# Minibinder variants against Fructilactobacillus phosphopantetheine adenylyltransferase

Target sequence: MKKVIYPGSFDPITNGHLNIIKRAAQIFDEVVVAVGNNPDKNTLFSDKERVELIKKSVFDIKNVSVTEYSGLTANFIKSQGTNLIIRGTRDSRDFVFEKEIANLNSLLDNQIETLLIFANKDYELISSSMVKEIIRFDGDVSKFVPKPVLSALKVKVKHEKNKKIY

Starting binder: MTLLEQIIKSKTLVREDGDDRVYLAVLKQGSIALAFEHNGNIGVIAILVDPDDDLADPEVLARFRRVKSEVTDAYLASERRRRQ

A model of the two together, with the target as the first chain:
Amino acid sequence: MKKVIYPGSFDPITNGHLNIIKRAAQIFDEVVVAVGNNPDKNTLFSDKERVELIKKSVFDIKNVSVTEYSGLTANFIKSQGTNLIIRGTRDSRDFVFEKEIANLNSLLDNQIETLLIFANKDYELISSSMVKEIIRFDGDVSKFVPKPVLSALKVKVKHEKNKKIY
Amino acid sequence: MTLLEQIIKSKTLVREDGDDRVYLAVLKQGSIALAFEHNGNIGVIAILVDPDDDLADPEVLARFRRVKSEVTDAYLASERRRRQ
Repeated sequence: MKKVIYPGSFDPITNGHLNIIKRAAQIFDEVVVAVGNNPDKNTLFSDKERVELIKKSVFDIKNVSVTEYSGLTANFIKSQGTNLIIRGTRDSRDFVFEKEIANLNSLLDNQIETLLIFANKDYELISSSMVKEIIRFDGDVSKFVPKPVLSALKVKVKHEKNKKIY
Repeated sequence: MTLLEQIIKSKTLVREDGDDRVYLAVLKQGSIALAFEHNGNIGVIAILVDPDDDLADPEVLARFRRVKSEVTDAYLASERRRRQ
């Protein structure tokens, strides 16, 4: 049985991430989407919010589960009884960055292996950062995020506007 | 046999540079990928084409050829820098 870990911040999960998850779910028997907690990083959504949004976005994919972790990704993967990481890449610059991370993980544990999944052309421009930037300028992100994420983003924007007024 | 090697159906060498080898690979579920070998071990695979993609479509084929070339070149350039 082949189990794989997809680690990331997912702040929030996008249709690009969801596409990668679906493609990985066709290759592997089990896909664990793992939300990394970094207390030094300012995130739009809390770790619990991010886990819940992913669960809602993948609820119809039977072999996908969602969890959170803290600390080194290499240690977490070992705890999961697998050595296999997946990551998405959008272009050759992303590929070089992800290859360097894969090398670092392999130095920490030489059994760790990395599968990169290149984004299709439809998803090449989608990232959480792009979604956050568009939202910051009151733009429409409905095409770039799952429906649960769109709803959560609308609530988050409304809350911030109320905070500024008061 | 590594987990990544277990998912490969077939592979063909496309580039060799010192201890590094780049293969064009077909995965058991039908994806087309690049597999990267260093010192006899495949530690990284990059999927370029899904089984549902139509390589008879000129746009799909052109993108596949471009990404294959760019990623192979970027990998080998990165490995050369690491050795310096």

Nothing here was measured experimentally; all structures and binding effects are computational predictions.

## Helix 1, strand 4 and the start of helix 2

The double substitution L4F/V44E was predicted to weaken binding relative to the starting design. Binder Leu4, in helix 1, had rested against target Leu84, Glu113 and Leu115, while binder Val44, in strand 4, lay against target Leu116. The mutant could not be placed reliably on the target, leaving it unclear whether the larger ring, the new charge or both were responsible.

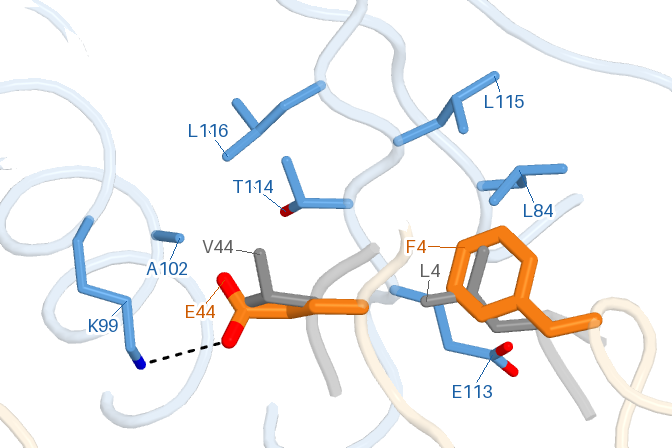
L4F/V44E, with old side chains in gray, new ones in orange and target residues, including Leu84, Glu113, Leu115 and Leu116, in blue. Throughout, dashed lines are the polar contacts of just the one model drawn; the text follows the consensus of the predictions, so the two can differ.

With E59R, predicted affinity fell sharply. Binder Glu59, in helix 2, had formed a salt bridge with target Lys121. No dependable complex emerged for the mutant, but arginine would plausibly turn that attraction into repulsion. The starting sequence remained the working design.

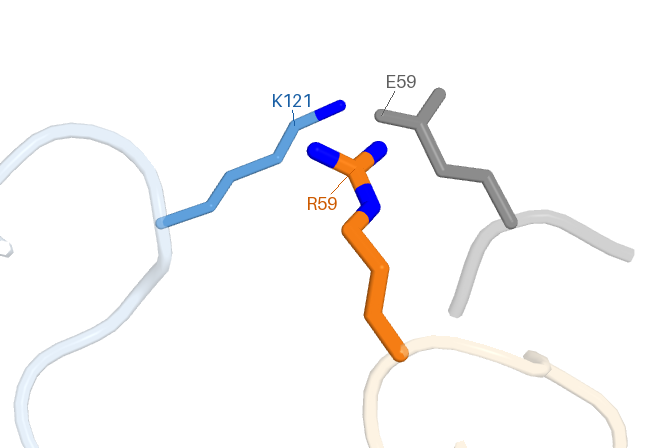
E59R laid onto the earlier design's pose, with target Lys121.

## Strand 4 and the loop after it

I45A was expected to enhance affinity, and this mutant became the working design. Binder Ile45, in strand 4, had made backbone hydrogen bonds with target Thr114 and Leu116 and leaned on Leu115. Alanine kept the hydrogen bonds but gave up the Leu115 contact, and binder Val44 lost touch with target Leu116. Lost contacts do not explain a gain, though a smaller side chain may have let the paired strands settle more easily.

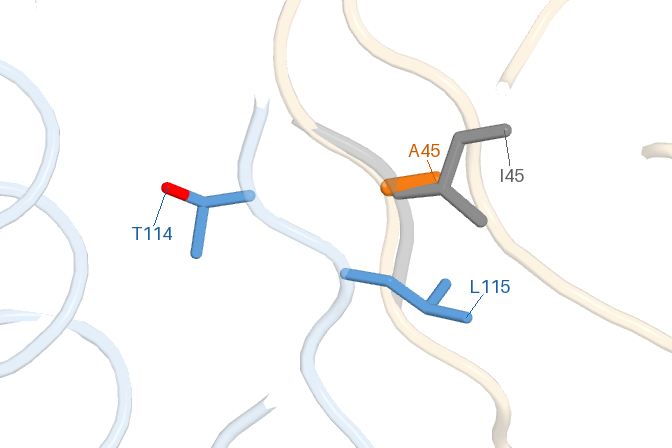
I45A with target Thr114 and Leu115.

Predicted affinity rose markedly with D53E, which was carried forward. Binder Asp53, in a loop, had no stable partner, and the longer glutamate only grazed target Asn120. Elsewhere, binder Glu70 gained a hydrogen bond and packing with target Ser92, and binder Ala74 met target Phe95. Hydrogen bonds from binder Thr2 to target Glu113 and from binder Ser78 to target Lys99 disappeared. The local contact hardly accounts for so large an effect, which may reflect a different seating of helix 2.

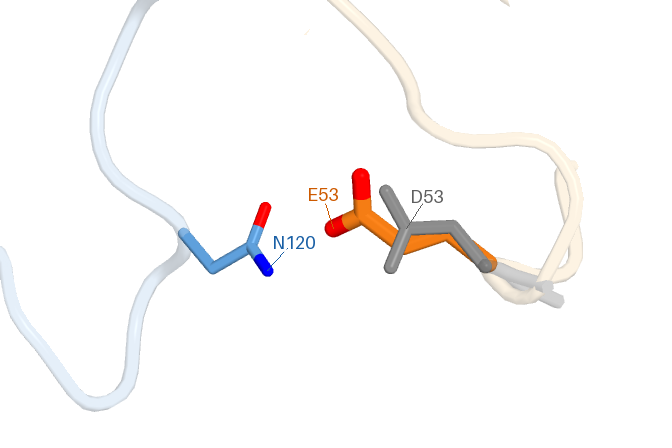
D53E with target Asn120.

The I47S mutant was a poorer predicted binder than the working design. Binder Ile47, in strand 4, had nestled against target Leu115 and Ile117. Serine preserved the backbone hydrogen bonds to target Leu116 and Phe118 but lost both side-chain contacts. Although binder Glu53 now lay against target Asn120, this apparently could not offset uncovering a hydrophobic patch.

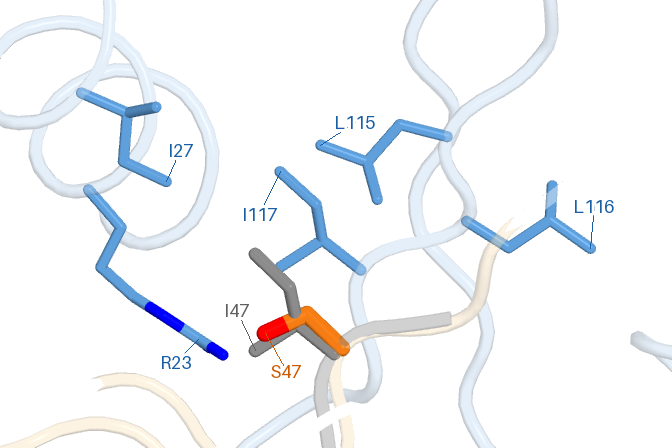
I47S with target Arg23, Ile27, Leu115, Leu116 and Ile117.

## The faces of the two helices

A74E/R82L left predicted binding essentially unchanged and was not kept. In binder helix 2, Glu74 retained alanine's contact with target Phe95 and also reached Val96. Binder Arg82 had hydrogen-bonded to target Asn103 while sitting near the positive charge of Lys99; leucine removed both the bond and the like-charge pairing, and only brushed Asn103. Binder Ser78 came to rest on target Lys99, and binder Phe36 left target Phe95. These gains and losses may have cancelled.

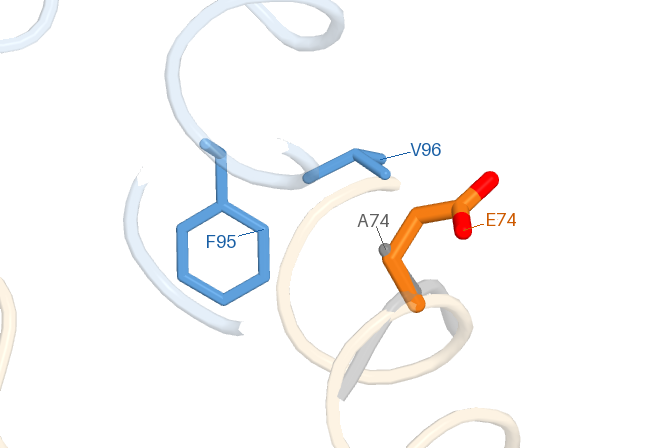
A74E with target Phe95 and Val96.

I7E was predicted to weaken binding severely. Binder Ile7, in helix 1, had sat against target Ile27 and Phe28. The mutant had no trustworthy placement, but a carboxylate is costly to bury against such nonpolar side chains, which is a likely reason.

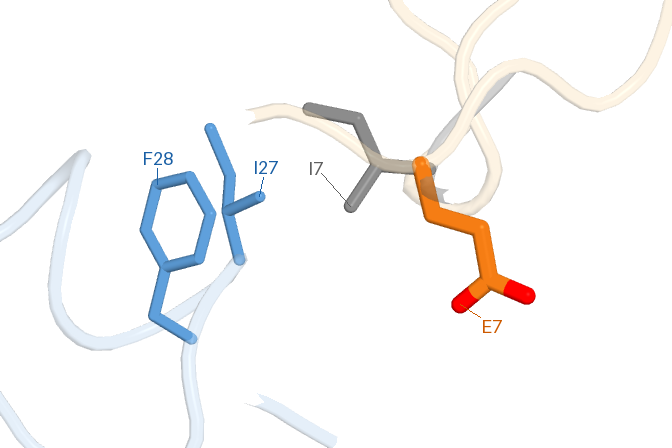
I7E laid onto the earlier design's pose, with target Ile27 and Phe28.

For S78Q, predicted binding was greatly reduced. Binder Ser78, in helix 2, had hydrogen-bonded to target Asn103. Glutamine bonded instead to the backbone of target Val96 and lay along Lys99, which binder Val44 now also touched. Binder Glu70 lost its hold on target Ser92, and binder Arg81 its salt bridge to target Glu100. The longer side chain may have nudged the helix away from these partners.

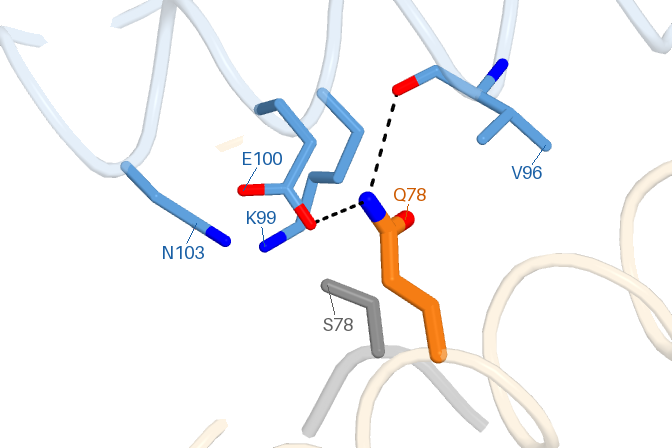
S78Q with target Val96, Lys99, Glu100 and Asn103.

## Along the target strand and the loop that follows

T2D/I47F gave a much poorer predicted binder. Near the binder's N terminus, Thr2 had touched target Glu113, and aspartate put a second negative charge there. In binder strand 4, Phe47 kept isoleucine's contacts with target Leu115 and Ile117 and added Ile27, but lost the backbone hydrogen bond to Phe118. Binder Leu48 also left target Phe118, and binder Glu70 left target Ser92. New contacts, including a salt bridge from binder Arg66 to target Glu124, did not compensate. Repulsion, disturbed strand pairing or both could be responsible.

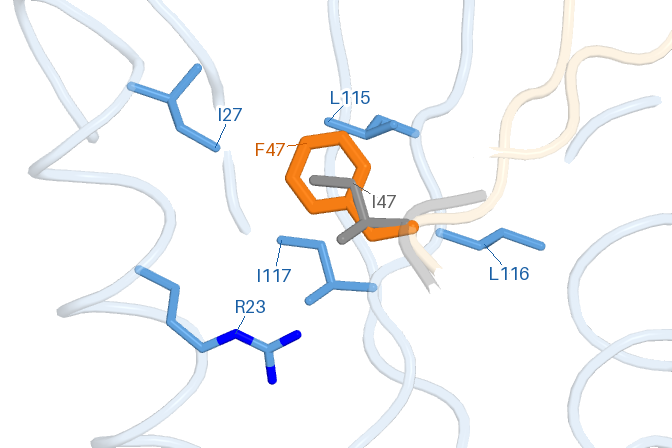
I47F with target Arg23, Ile27, Leu115, Leu116 and Ile117.

On its own, L4F was expected to reduce affinity substantially. The ring kept leucine's contacts with target Leu84, Glu113 and Leu115 and added Thr114. In binder helix 2, however, Glu70 and Ala74 parted from target Ser92 and Phe95, while Ser78 regained its hydrogen bond to target Lys99. Extra bulk on helix 1 may have altered how the whole binder sat.

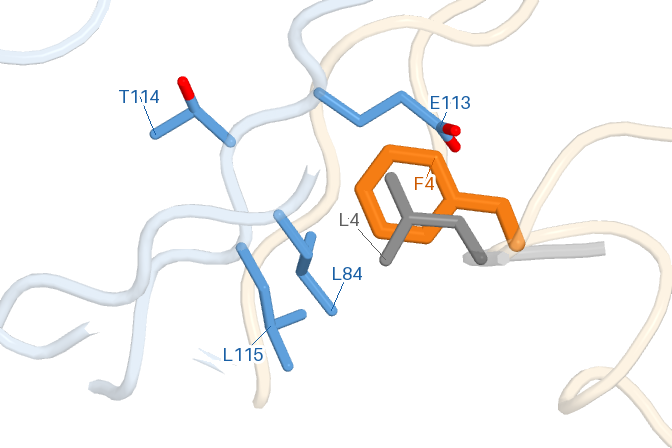
L4F with target Leu84, Glu113, Thr114 and Leu115.

Predicted affinity fell steeply with R63V/R82Y. Binder Arg63, in helix 2, had made a hydrogen bond to the backbone of target Ala119 and a salt bridge to Glu124, while binder Arg82 had bonded to target Asn103. Neither replacement found a lasting partner. The binder shifted, losing among other contacts the salt bridge from its Glu59 to target Lys121 and the hydrogen bond from its Ser78 to target Asn103. Since Arg82 had earlier been replaced without net cost in another pair, the loss of Arg63 was the likelier cause, though this mutant did not isolate it.

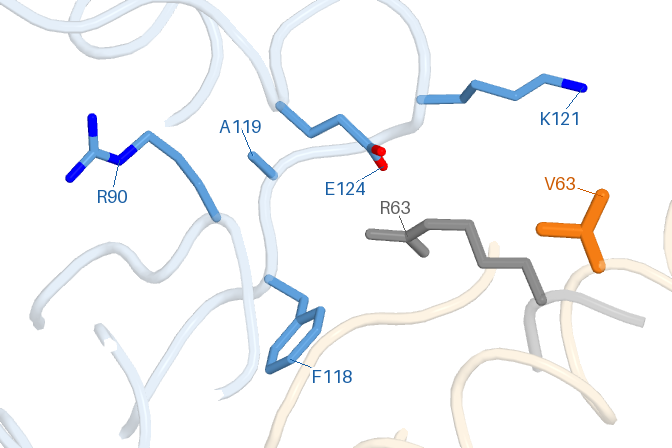
R63V with target Arg90, Phe118, Ala119, Lys121 and Glu124.

A45H was predicted to weaken binding considerably. Histidine kept alanine's backbone bonds to target Thr114 and Leu116 and restored a contact with Leu115. Several starting contacts returned, including that of binder Val44 with target Leu116, but binder Glu70 and Ala74 lost target Ser92 and Phe95. Alanine had now outperformed both isoleucine and histidine, suggesting that small size mattered more here than reaching Leu115.

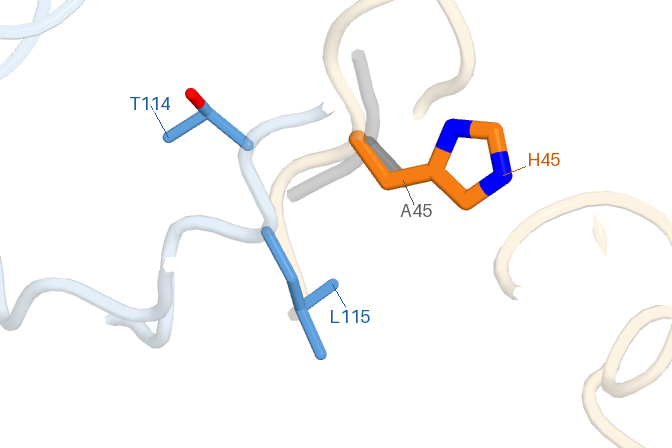
A45H with target Thr114 and Leu115.

With R63E, predicted binding was strongly reduced. The modelled complex was too uncertain for contacts to be read. Glutamate's side chain cannot donate arginine's hydrogen bond to target Ala119 and would probably repel target Glu124, consistent with the poor showing of the mutant containing R63V.

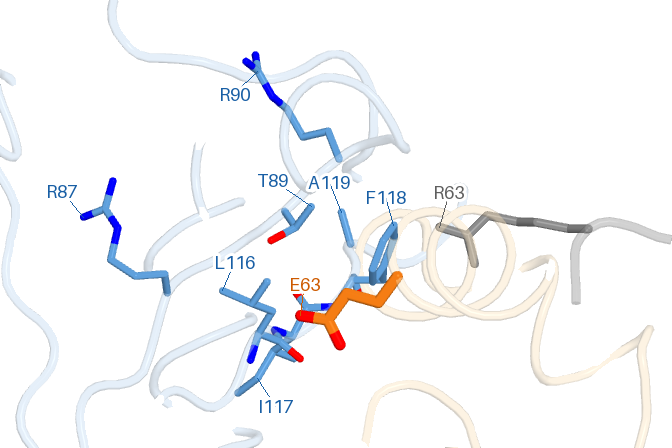
R63E laid onto the earlier design's pose, with target residues including Arg87, Arg90, Phe118 and Ala119.

## Around target Phe95 and Phe118

A46W produced a far poorer predicted binder. Binder Ala46, in strand 4, had touched only target Phe118. Tryptophan hydrogen-bonded to target Thr89 and spread across Phe95, Leu116, Ile117 and Phe118. Binder Arg63 also met target Phe118, but binder Leu48 and Val71 lost it. The indole probably crowded a region that was already well fitted.

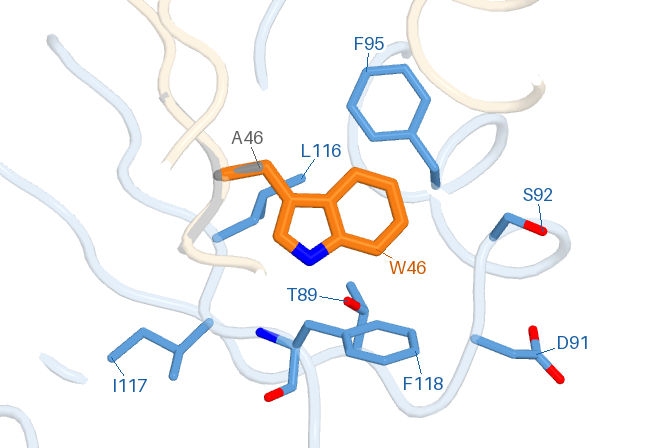
A46W with target residues including Thr89, Phe95, Leu116, Ile117 and Phe118.

F36Y/V44T was expected to reduce affinity by a wide margin. In binder strand 3, Tyr36 rested on target Phe95 as phenylalanine had, and binder Thr44, like valine, scarcely reached target Thr114. The unchanged contacts did not explain the result. Each substitution added a hydroxyl, and burying either without a partner could have been costly.

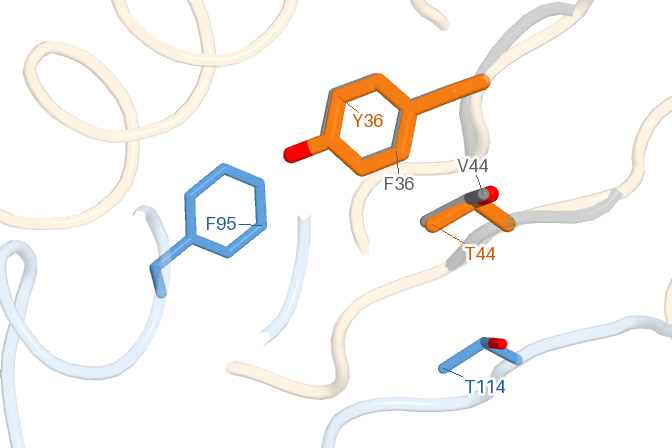
F36Y/V44T with target Phe95 and Thr114.

V44G/V67L was predicted to strengthen binding, and both substitutions were kept. Binder Gly44 made the same marginal contact with target Thr114 as valine, and binder Leu67, in helix 2, stayed against target Phe118. Binder Glu53 and Ser78 gained packing with target Asn120 and Lys99, respectively. Leucine may have fitted the ring better, or glycine may have made room, but their effects could not be separated.

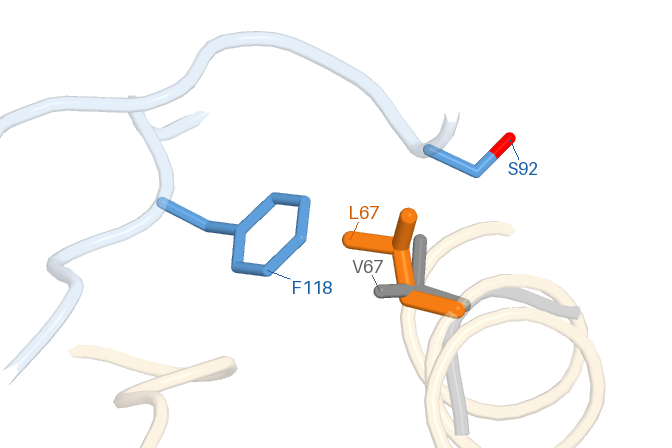
V67L with target Ser92 and Phe118.

## The whole interface

The best design overall carried V44G/I45A/D53E/V67L. It was a far better predicted binder than the start, and its interface was modelled with confidence.

Final binder: MTLLEQIIKSKTLVREDGDDRVYLAVLKQGSIALAFEHNGNIGGAAILVDPDEDLADPEVLARFRRLKSEVTDAYLASERRRRQ

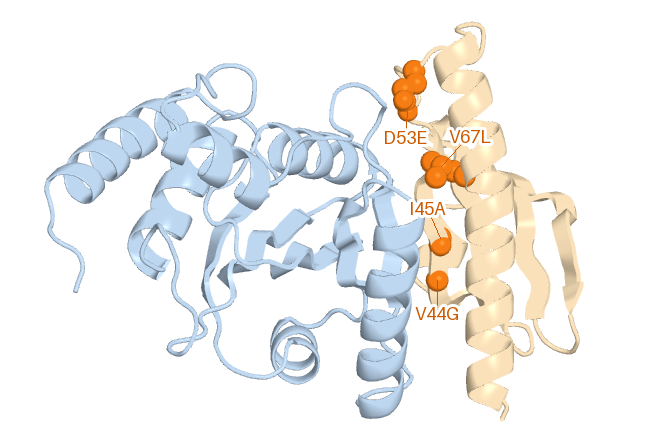
The final complex, with the target in pale blue, the binder in pale orange and side chains that differ from the start as orange spheres.

The predictions favored a binder whose strand 4 paired, through the backbone of residues 43, 45 and 47, with target Thr114, Leu116 and Phe118. Alanine suited binder positions 45 and 46, and isoleucine suited 47. In helix 1, the aliphatic Leu4 and Ile7 covered the target's nonpolar surface around Leu84, Leu115, Ile27 and Phe28. Binder Phe36, Leu48, Leu67, Val71 and Tyr75 gathered around target Phe95 and Phe118, with Leu67 tested only alongside Gly44.

Among polar positions, the predictions preferred glutamate over aspartate at binder position 53, an acid at 59 facing target Lys121, arginine at 63 for target Ala119 and Glu124, and serine over glutamine at 78 near target Asn103. The hydrogen bond from binder Glu70 to target Ser92 accompanied the better designs, though it was never tested directly. The changes to avoid were charge or polarity on the hydrophobic patches, reversed salt bridges, and large rings at binder positions 4, 45 and 46, which added local contacts yet lowered predicted affinity.